The target is the protein component of bacterial ribonuclease P, the enzyme that matures the 5′ ends of transfer RNAs. The site is a helical surface with adjoining loops, and the binder is a nanobody. All structures and binding effects described here are computed predictions, not experimental measurements.

Target sequence: MLPKAKRLNLSKDFKFVASGVKINTHNFKVMYKFKGEEEPLVGVAISKQNFKKAVDRNRAKRLCFEVLKKIYPSLKRGLNLVIMPRAQILQGSTDDLSLELGKINDIHKTD

Starting nanobody: DVQLVESGGGSVQAGGSLRLSCAASGRTLSTYVMAWFRQAPGKEREFVVAILPKLGITSYADSVKGRFTISVDNAKDTVYLQMNSLKPEDTAVYYCAAIDSLSHRLRRPDYWGLGTQVTVSS

Here is the predicted structure of the unmutated complex.
Amino acid sequence: MLPKAKRLNLSKDFKFVASGVKINTHNFKVMYKFKGEEEPLVGVAISKQNFKKAVDRNRAKRLCFEVLKKIYPSLKRGLNLVIMPRAQILQGSTDDLSLELGKINDIHKTD
Amino acid sequence: DVQLVESGGGSVQAGGSLRLSCAASGRTLSTYVMAWFRQAPGKEREFVVAILPKLGITSYADSVKGRFTISVDNAKDTVYLQMNSLKPEDTAVYYCAAIDSLSHRLRRPDYWGLGTQVTVSS
């Protein structure tokens, strides 16, 4: 699990991130915006429309944070990132989902 | 656009090893997820493994985990598949592939090589 220091406070920061770049991928809606040169901050927004059972929302959230933990070392400084999973991620693997987010060149360090 | 050329296929006894190579055109490794698929006679093409060369993130099909290893040599623009503990059911044409679209599933490549035959005899 990622430390709280690396996580966005969505109630405070969601509006800022949502005003940035939006990208749709197969398993995610991705939003990001850069601010300063601080360590990256990441968050997961779960849609009750996509995940009607609480157990599924909790599982989706855990899976998303596992994915974020795996890619976190490659994220650019100053990044504020929110991912919104689609329902199908419950059938996916952490590795495949990490590859998917890894292809978003603008959020990852070069070299 | 993207050119992918496989080599290293051949015949080997069960339990043996082979190493496949995929030579990729210029910027392919820096831009795409690279993958190996295989197709046995009379079957659909199936996913084997993928790697994002930029980050080193990999994903293996369950049937090959622990036996196959994907790697890259960015200086040579080449992707490798080391296949150990080979079984007769690994017999197939192996295809190198590149996956570029964020909106597509990772198991739907955009570009394919011509393939290289691997035959594993008991």

Numbering is sequential along each chain. Initially, the binder's CDR2 loop lies along the target from Asp95 to Gly102 and reaches Ser74 and His108. CDR3 meets the target's His26, Asp96, Leu99 and Lys103, the last also touched by CDR1. Each variant is made from, and compared with, the running best.

With arginine in place of Ser30 and isoleucine in place of Val33, both in CDR1, predicted affinity is higher. Ile33 keeps valine's contact with the target's Lys103 and also reaches Leu99, while position 30 has no steady contact before or after. Added nonpolar packing is a plausible cause, although neither substitution is tested alone. Both carry forward.

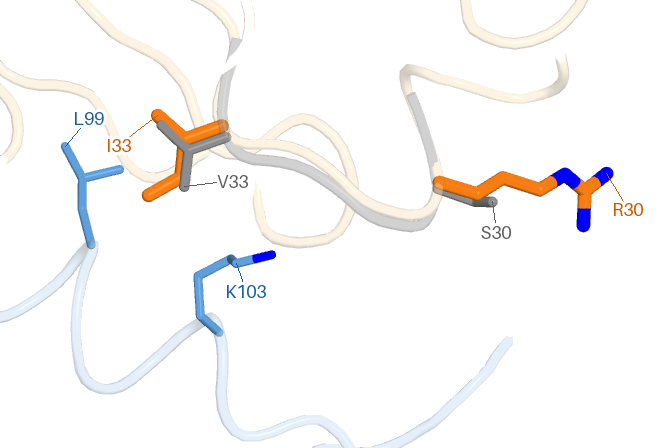
Ile33 and Arg30 with the target's Leu99 and Lys103; close-ups show old side chains in gray, new ones in orange and target residues in blue. Throughout, dashed lines are the polar contacts of just the one model drawn; the text follows the consensus of the predictions, so the two can differ.

Glycine in place of Ser59 (CDR2), with threonine in place of Leu106 (CDR3), sends computed binding sharply down. Ser59 lies against the target's Asp95 and hydrogen-bonds to Asp96, while Leu106 covers Asp96 and Leu99. The substitutions remove a hydroxyl and shorten a hydrophobic side chain, and the variant has no reliable placement on the target.

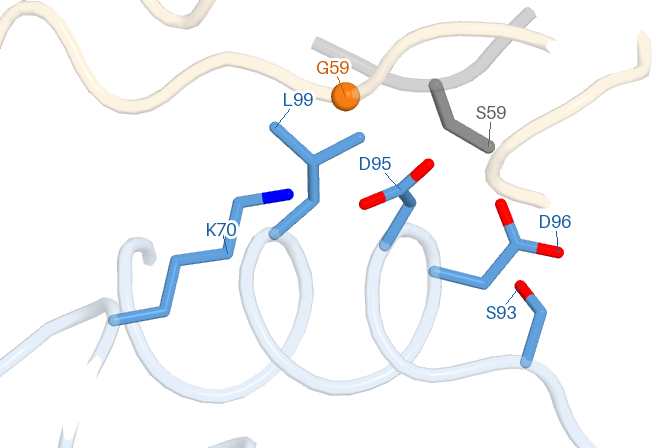
Glycine in place of Ser59, near the target's Asp95, Asp96 and Leu99.

Tryptophan in place of Ile57, in CDR2, improves the modelled interface. Isoleucine touches the target's Ser98 and Leu99; the indole gives up Leu99 but spans Ile71, Ser74, Ser98, Gly102 and His108, displacing the binder's Leu55 from Ser74. Small residues such as serine and glycine probably leave room for a broad ring to lie close. Trp57 joins the running best.

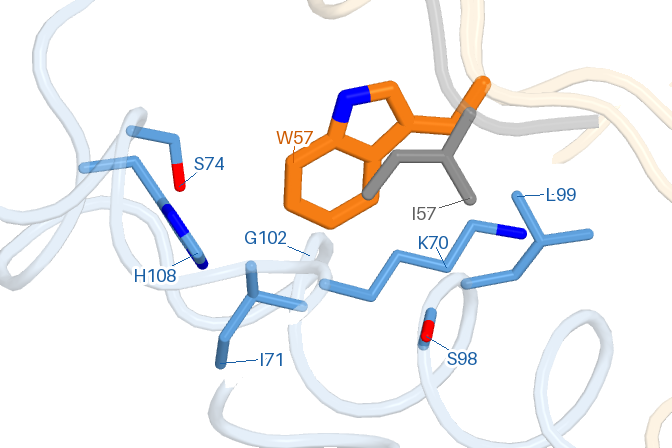
Tryptophan in place of Ile57, with the target's Ile71, Ser74, Ser98, Gly102 and His108.

A variant with leucine in place of Tyr32 (CDR1), isoleucine in place of Leu102 and aspartate in place of Ser103 (both CDR3) comes out about level in the prediction. Ile102 still rests on the target's Thr25 and Lys103 but loses the backbone hydrogen bond with His26. Positions 32 and 103 only graze the target. The binder's Arg30 gains a salt bridge to the target's Asp111 while Leu55 leaves Gly102, so gains and losses may cancel. None of the substitutions is kept.

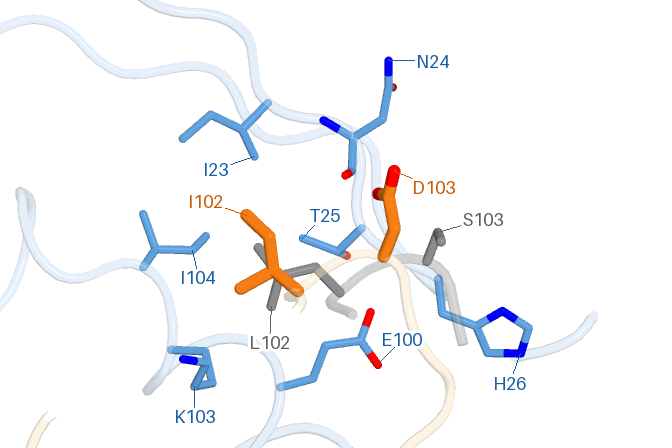
Ile102 and Asp103 beside the target's Asn24, Thr25, His26 and Lys103.

Predicted affinity is much lower with phenylalanine in place of Leu52 and leucine in place of Thr58, both in CDR2. Leu52 sits against the target's Gly102 and Lys103, whereas Thr58 only brushes Asp95 and Leu99. A rigid ring may not fit leucine's space, but the variant's position is too uncertain to show this.

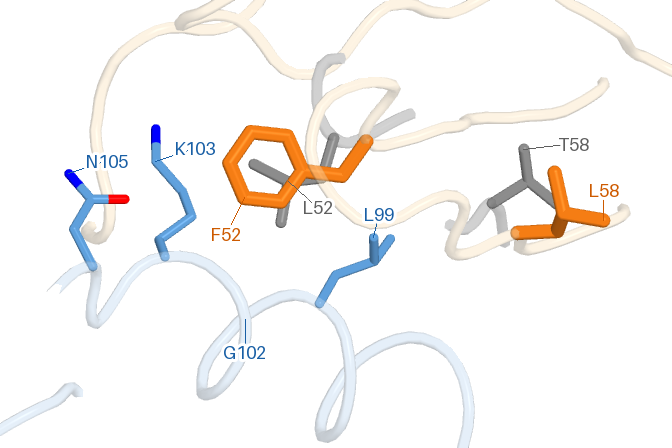
Phe52 and Leu58, with the target's Leu99, Gly102 and Lys103.

Phenylalanine in place of Tyr32, asparagine in place of Leu52 and tyrosine in place of Thr58 together come out far behind in the prediction, again without a dependable binding arrangement. Asparagine puts a polar amide where leucine supplies nonpolar packing. Position 52 may need both leucine's shape and its hydrophobicity, although both variants that replace it also enlarge position 58.

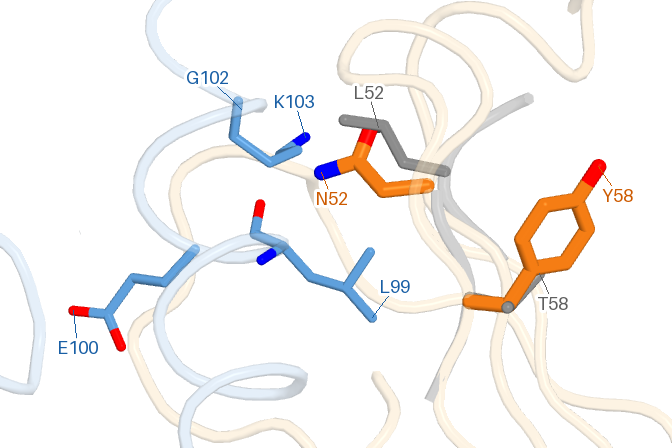
Asn52 and Tyr58 laid onto the earlier design's pose, near the target's Leu99, Gly102 and Lys103.

With isoleucine in place of Trp57 and aspartate in place of Leu106, the modelled interface deteriorates severely. Position 57 retreats to the target's Ser98 and Leu99, undoing the earlier gain. Asp106 holds no lasting contact, plausibly because a carboxylate suits neither the target's acidic Asp96 nor its nonpolar Leu99. The binder's Asp100 also loses its salt bridge to the target's Lys103.

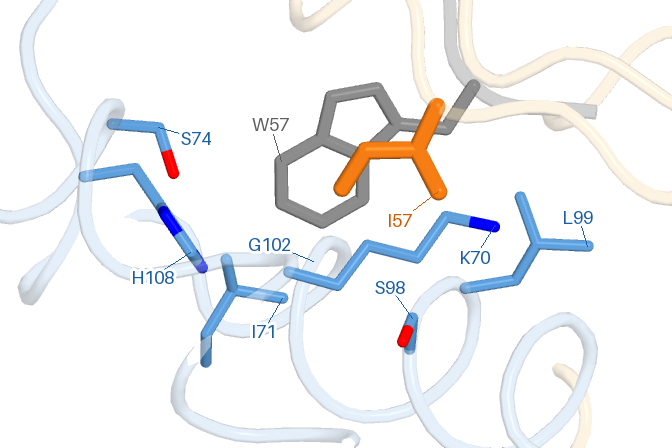
Isoleucine in place of Trp57, with the target's Ile71, Ser74, Ser98 and Leu99.

Tyrosine in place of Trp57 leaves computed binding essentially unchanged. Its ring covers the target's Ile71, Ser98, Leu99 and Gly102, and it hydrogen-bonds to Ser74, though it misses His108. Another large aromatic thus appears able to fill this surface. Trp57 stays.

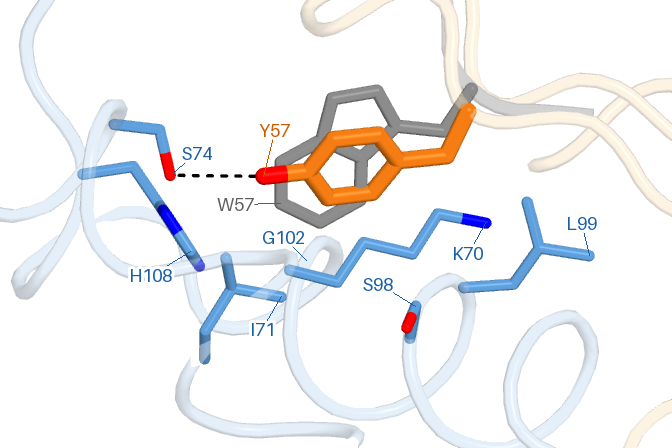
Tyrosine in place of Trp57, with the target's Ile71, Ser74, Ser98, Leu99 and Gly102.

Threonine in place of Trp57 is expected to hurt binding greatly, and the complex cannot be modelled with confidence. Threonine is probably too short to stretch from the target's Ile71 to Gly102. As the only substitution, it shows how heavily the prediction depends on this position.

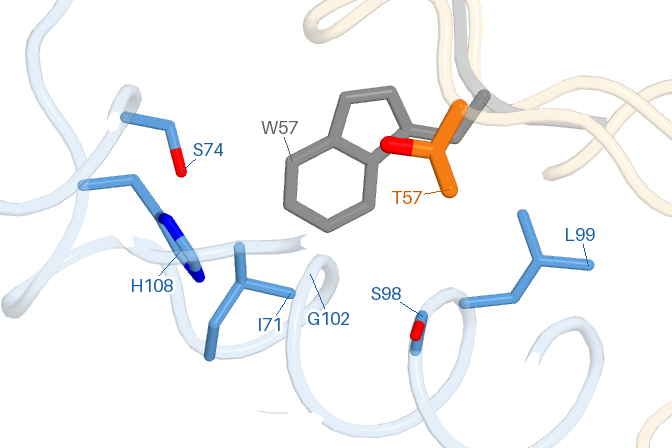
Threonine in place of Trp57, near the target's Ile71, Ser74, Ser98 and Gly102.

Predicted affinity holds steady with methionine in place of Leu106. Both residues lie on the target's Asp96 and Leu99, suggesting that a flexible hydrophobic side chain of similar size serves equally well. The running best retains leucine.

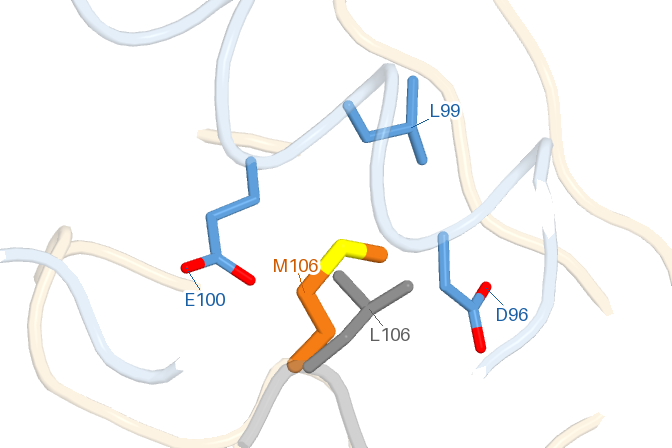
Methionine in place of Leu106, beside the target's Asp96, Leu99 and Glu100.

Computed binding drops steeply with tyrosine in place of Ser59 and asparagine in place of Leu106. Tyr59 touches the target's Asp95 and Asp96 but lacks serine's hydrogen bond. Asn106 abandons Asp96 and Leu99 and merely skims the target's His26. Either loss could contribute, and the latter fits a need for nonpolar bulk at position 106.

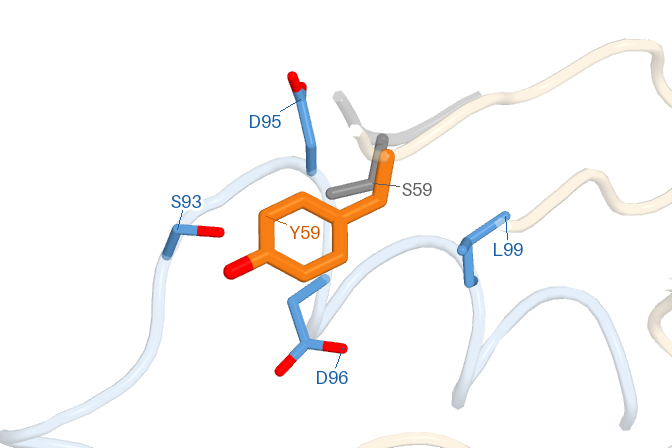
Tyrosine in place of Ser59, with the target's Asp95, Asp96 and Leu99.

Aspartate in place of Tyr32, with glutamate in place of Leu102, comes out behind in the prediction. Neither acid settles against the target, so leucine's contacts with Thr25, His26 and Lys103 disappear. The target's Lys103 also loses a hydrogen bond, a packing contact and a salt bridge from the binder's Thr31, Leu52 and Asp100, respectively. Placing negative charge near a lysine does not guarantee pairing.

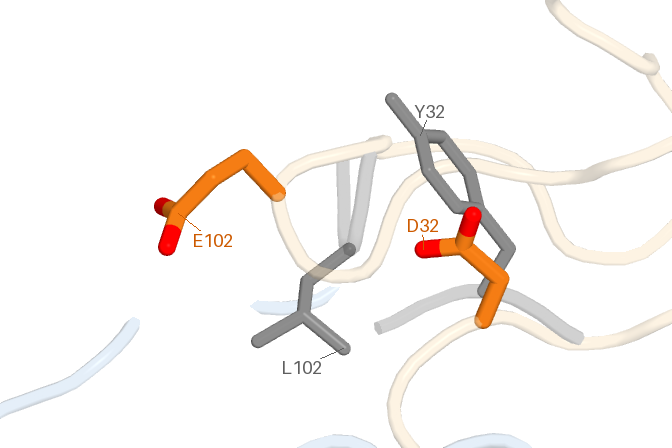
Glu102 and Asp32, with the old binder laid onto the new pose and no target residue close enough to draw.

Serine in place of Thr31 (CDR1), arginine in place of Trp57 and phenylalanine in place of Leu106 make predicted affinity far lower. Ser31 preserves the backbone hydrogen bond to the target's Lys103, and Phe106 still touches Asp96 and Leu99. Arg57 hydrogen-bonds to the target's Ser74 and Lys70 backbone but leaves Gly102 and His108. Losing the ring is a likely cause, though a poor fit of Phe106 cannot be excluded.

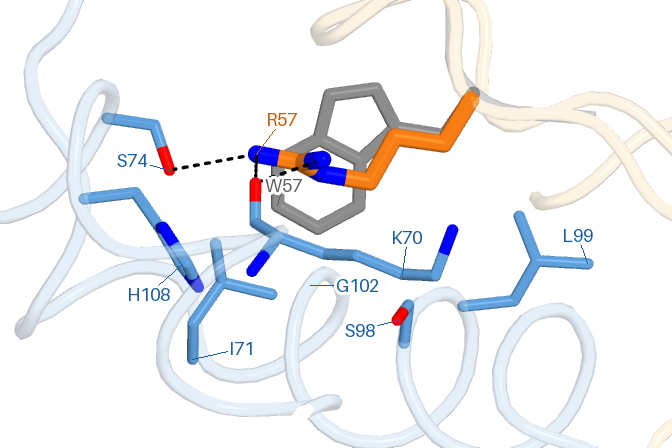
Arginine in place of Trp57, with the target's Lys70, Ile71, Ser74 and Ser98.

The modelled interface deteriorates with histidine in place of Leu102. Packing on the target's Thr25 and Lys103 persists, but the backbone hydrogen bond with His26 goes. The Ile102 variant lacks that bond too, without a net penalty, so the more polar ring may simply suit this spot less than an aliphatic side chain.

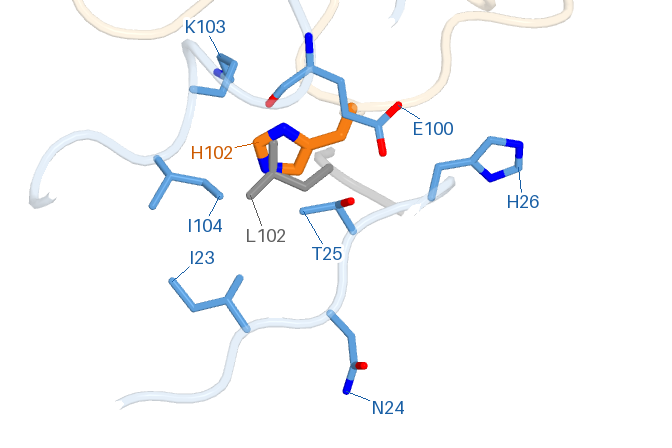
Histidine in place of Leu102, near the target's Thr25, His26 and Lys103.

Computed binding goes up with arginine in place of Lys54 (CDR2), threonine in place of Ser59 and glycine in place of Arg105 (CDR3). Arg54 gives up lysine's hydrogen bond to the target's Gly102 backbone, but keeps one to Asn105 and now lies against that residue. Thr59 preserves serine's contacts, Gly105 largely releases the target's His26, and Trp57 gains contact with Leu99. The contacts do not single out a cause. All three substitutions carry forward.

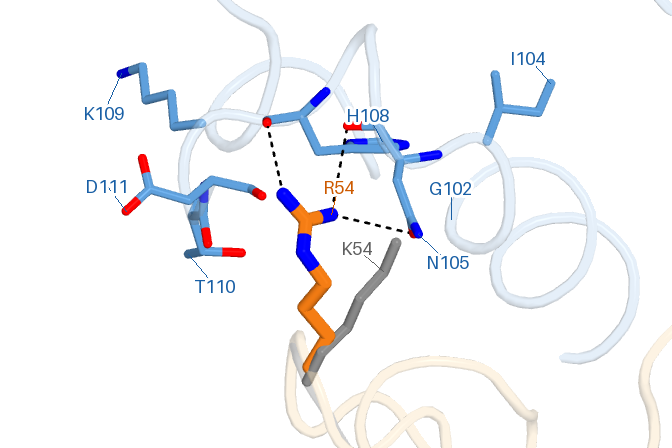
Arginine in place of Lys54, with the target's Gly102, Asn105 and His108.

Serine in place of Thr59 makes little difference to predicted affinity. It keeps the contact with the target's Asp95 and the hydrogen bond to Asp96, although Trp57 loses Leu99. The preceding gain therefore probably comes from Arg54, Gly105 or both. Thr59 remains.

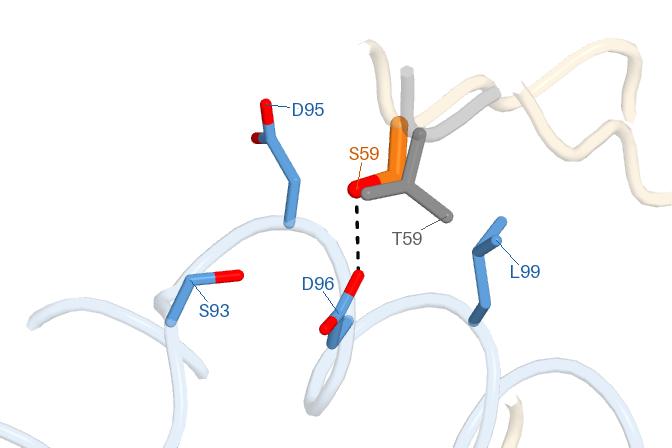
Serine in place of Thr59, beside the target's Asp95, Asp96 and Leu99.

Lysine in place of Arg54, valine in place of Trp57 and serine in place of Thr59 are together expected to hurt binding badly. Lys54 makes only glancing contact around the target's Asn105, and Val57 reaches just Ser98 and Leu99. Since Ser59 alone is neutral, the loss points to the other two, with valine matching the pattern of smaller residues at position 57.

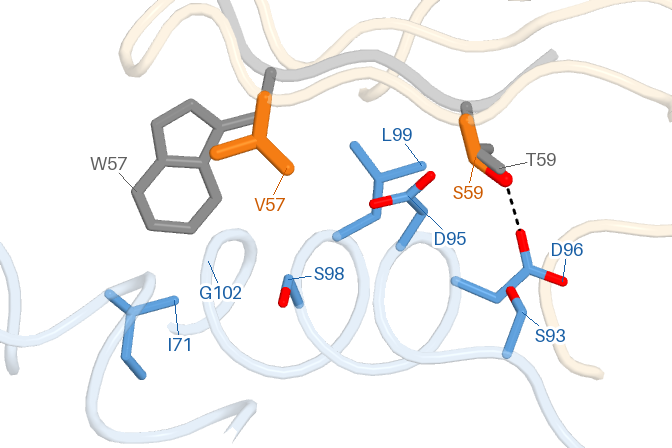
Val57 and Ser59, with the target's Asp95, Asp96, Ser98 and Leu99.

With histidine in place of Thr58, predicted affinity is lower. Both residues barely reach the target's Asp95 and Leu99, so direct contacts do not explain the result. The binder's Arg54 loses its hydrogen bond to the target's Asn105, which may reflect a shift in CDR2. Thr58 stays.

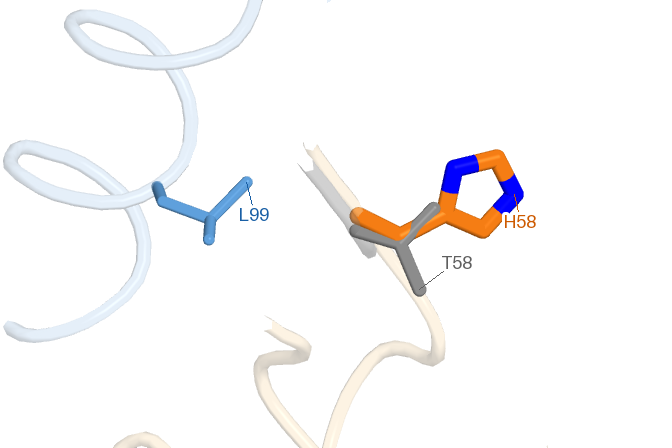
Histidine in place of Thr58, near the target's Leu99.

The overall best design carries Arg30, Ile33, Arg54, Trp57, Thr59 and Gly105. It has a confidently modelled interface and comes out far ahead of the starting nanobody in the prediction.

Final nanobody: DVQLVESGGGSVQAGGSLRLSCAASGRTLRTYIMAWFRQAPGKEREFVVAILPRLGWTTYADSVKGRFTISVDNAKDTVYLQMNSLKPEDTAVYYCAAIDSLSHGLRRPDYWGLGTQVTVSS

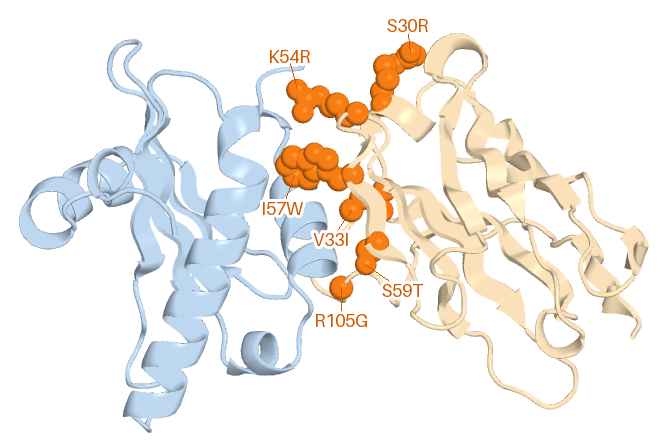
The whole final complex, with the target in pale blue, the binder in pale orange and side chains that differ from the start as orange spheres.

Against this target, the predictions most clearly favor a large aromatic residue, tryptophan or tyrosine, at binder position 57, covering the surface around the target's Ile71, Ser74, Ser98 and Gly102. They also favor aliphatic packing on the target's Leu99, Gly102 and Lys103, supplied by isoleucine at binder position 33, leucine at 52, leucine or isoleucine at 102, and leucine or methionine at 106.

Polar contacts complete the modelled interface. Serine or threonine at binder position 59 and the binder's Arg107 engage the target's Asp96, the binder's Asp100 pairs with the target's Lys103, and Arg54 meets the target's Asn105. Arg107 and Asp100 are never varied, and Arg54 is never isolated, so their individual value is uncertain. The predictions argue against small or charged residues at position 57, histidine at 102 and histidine at 58. On the weaker evidence of combined substitutions, they also disfavor replacing Leu52, putting glycine or tyrosine at 59, and placing polar or acidic side chains at 102 or 106.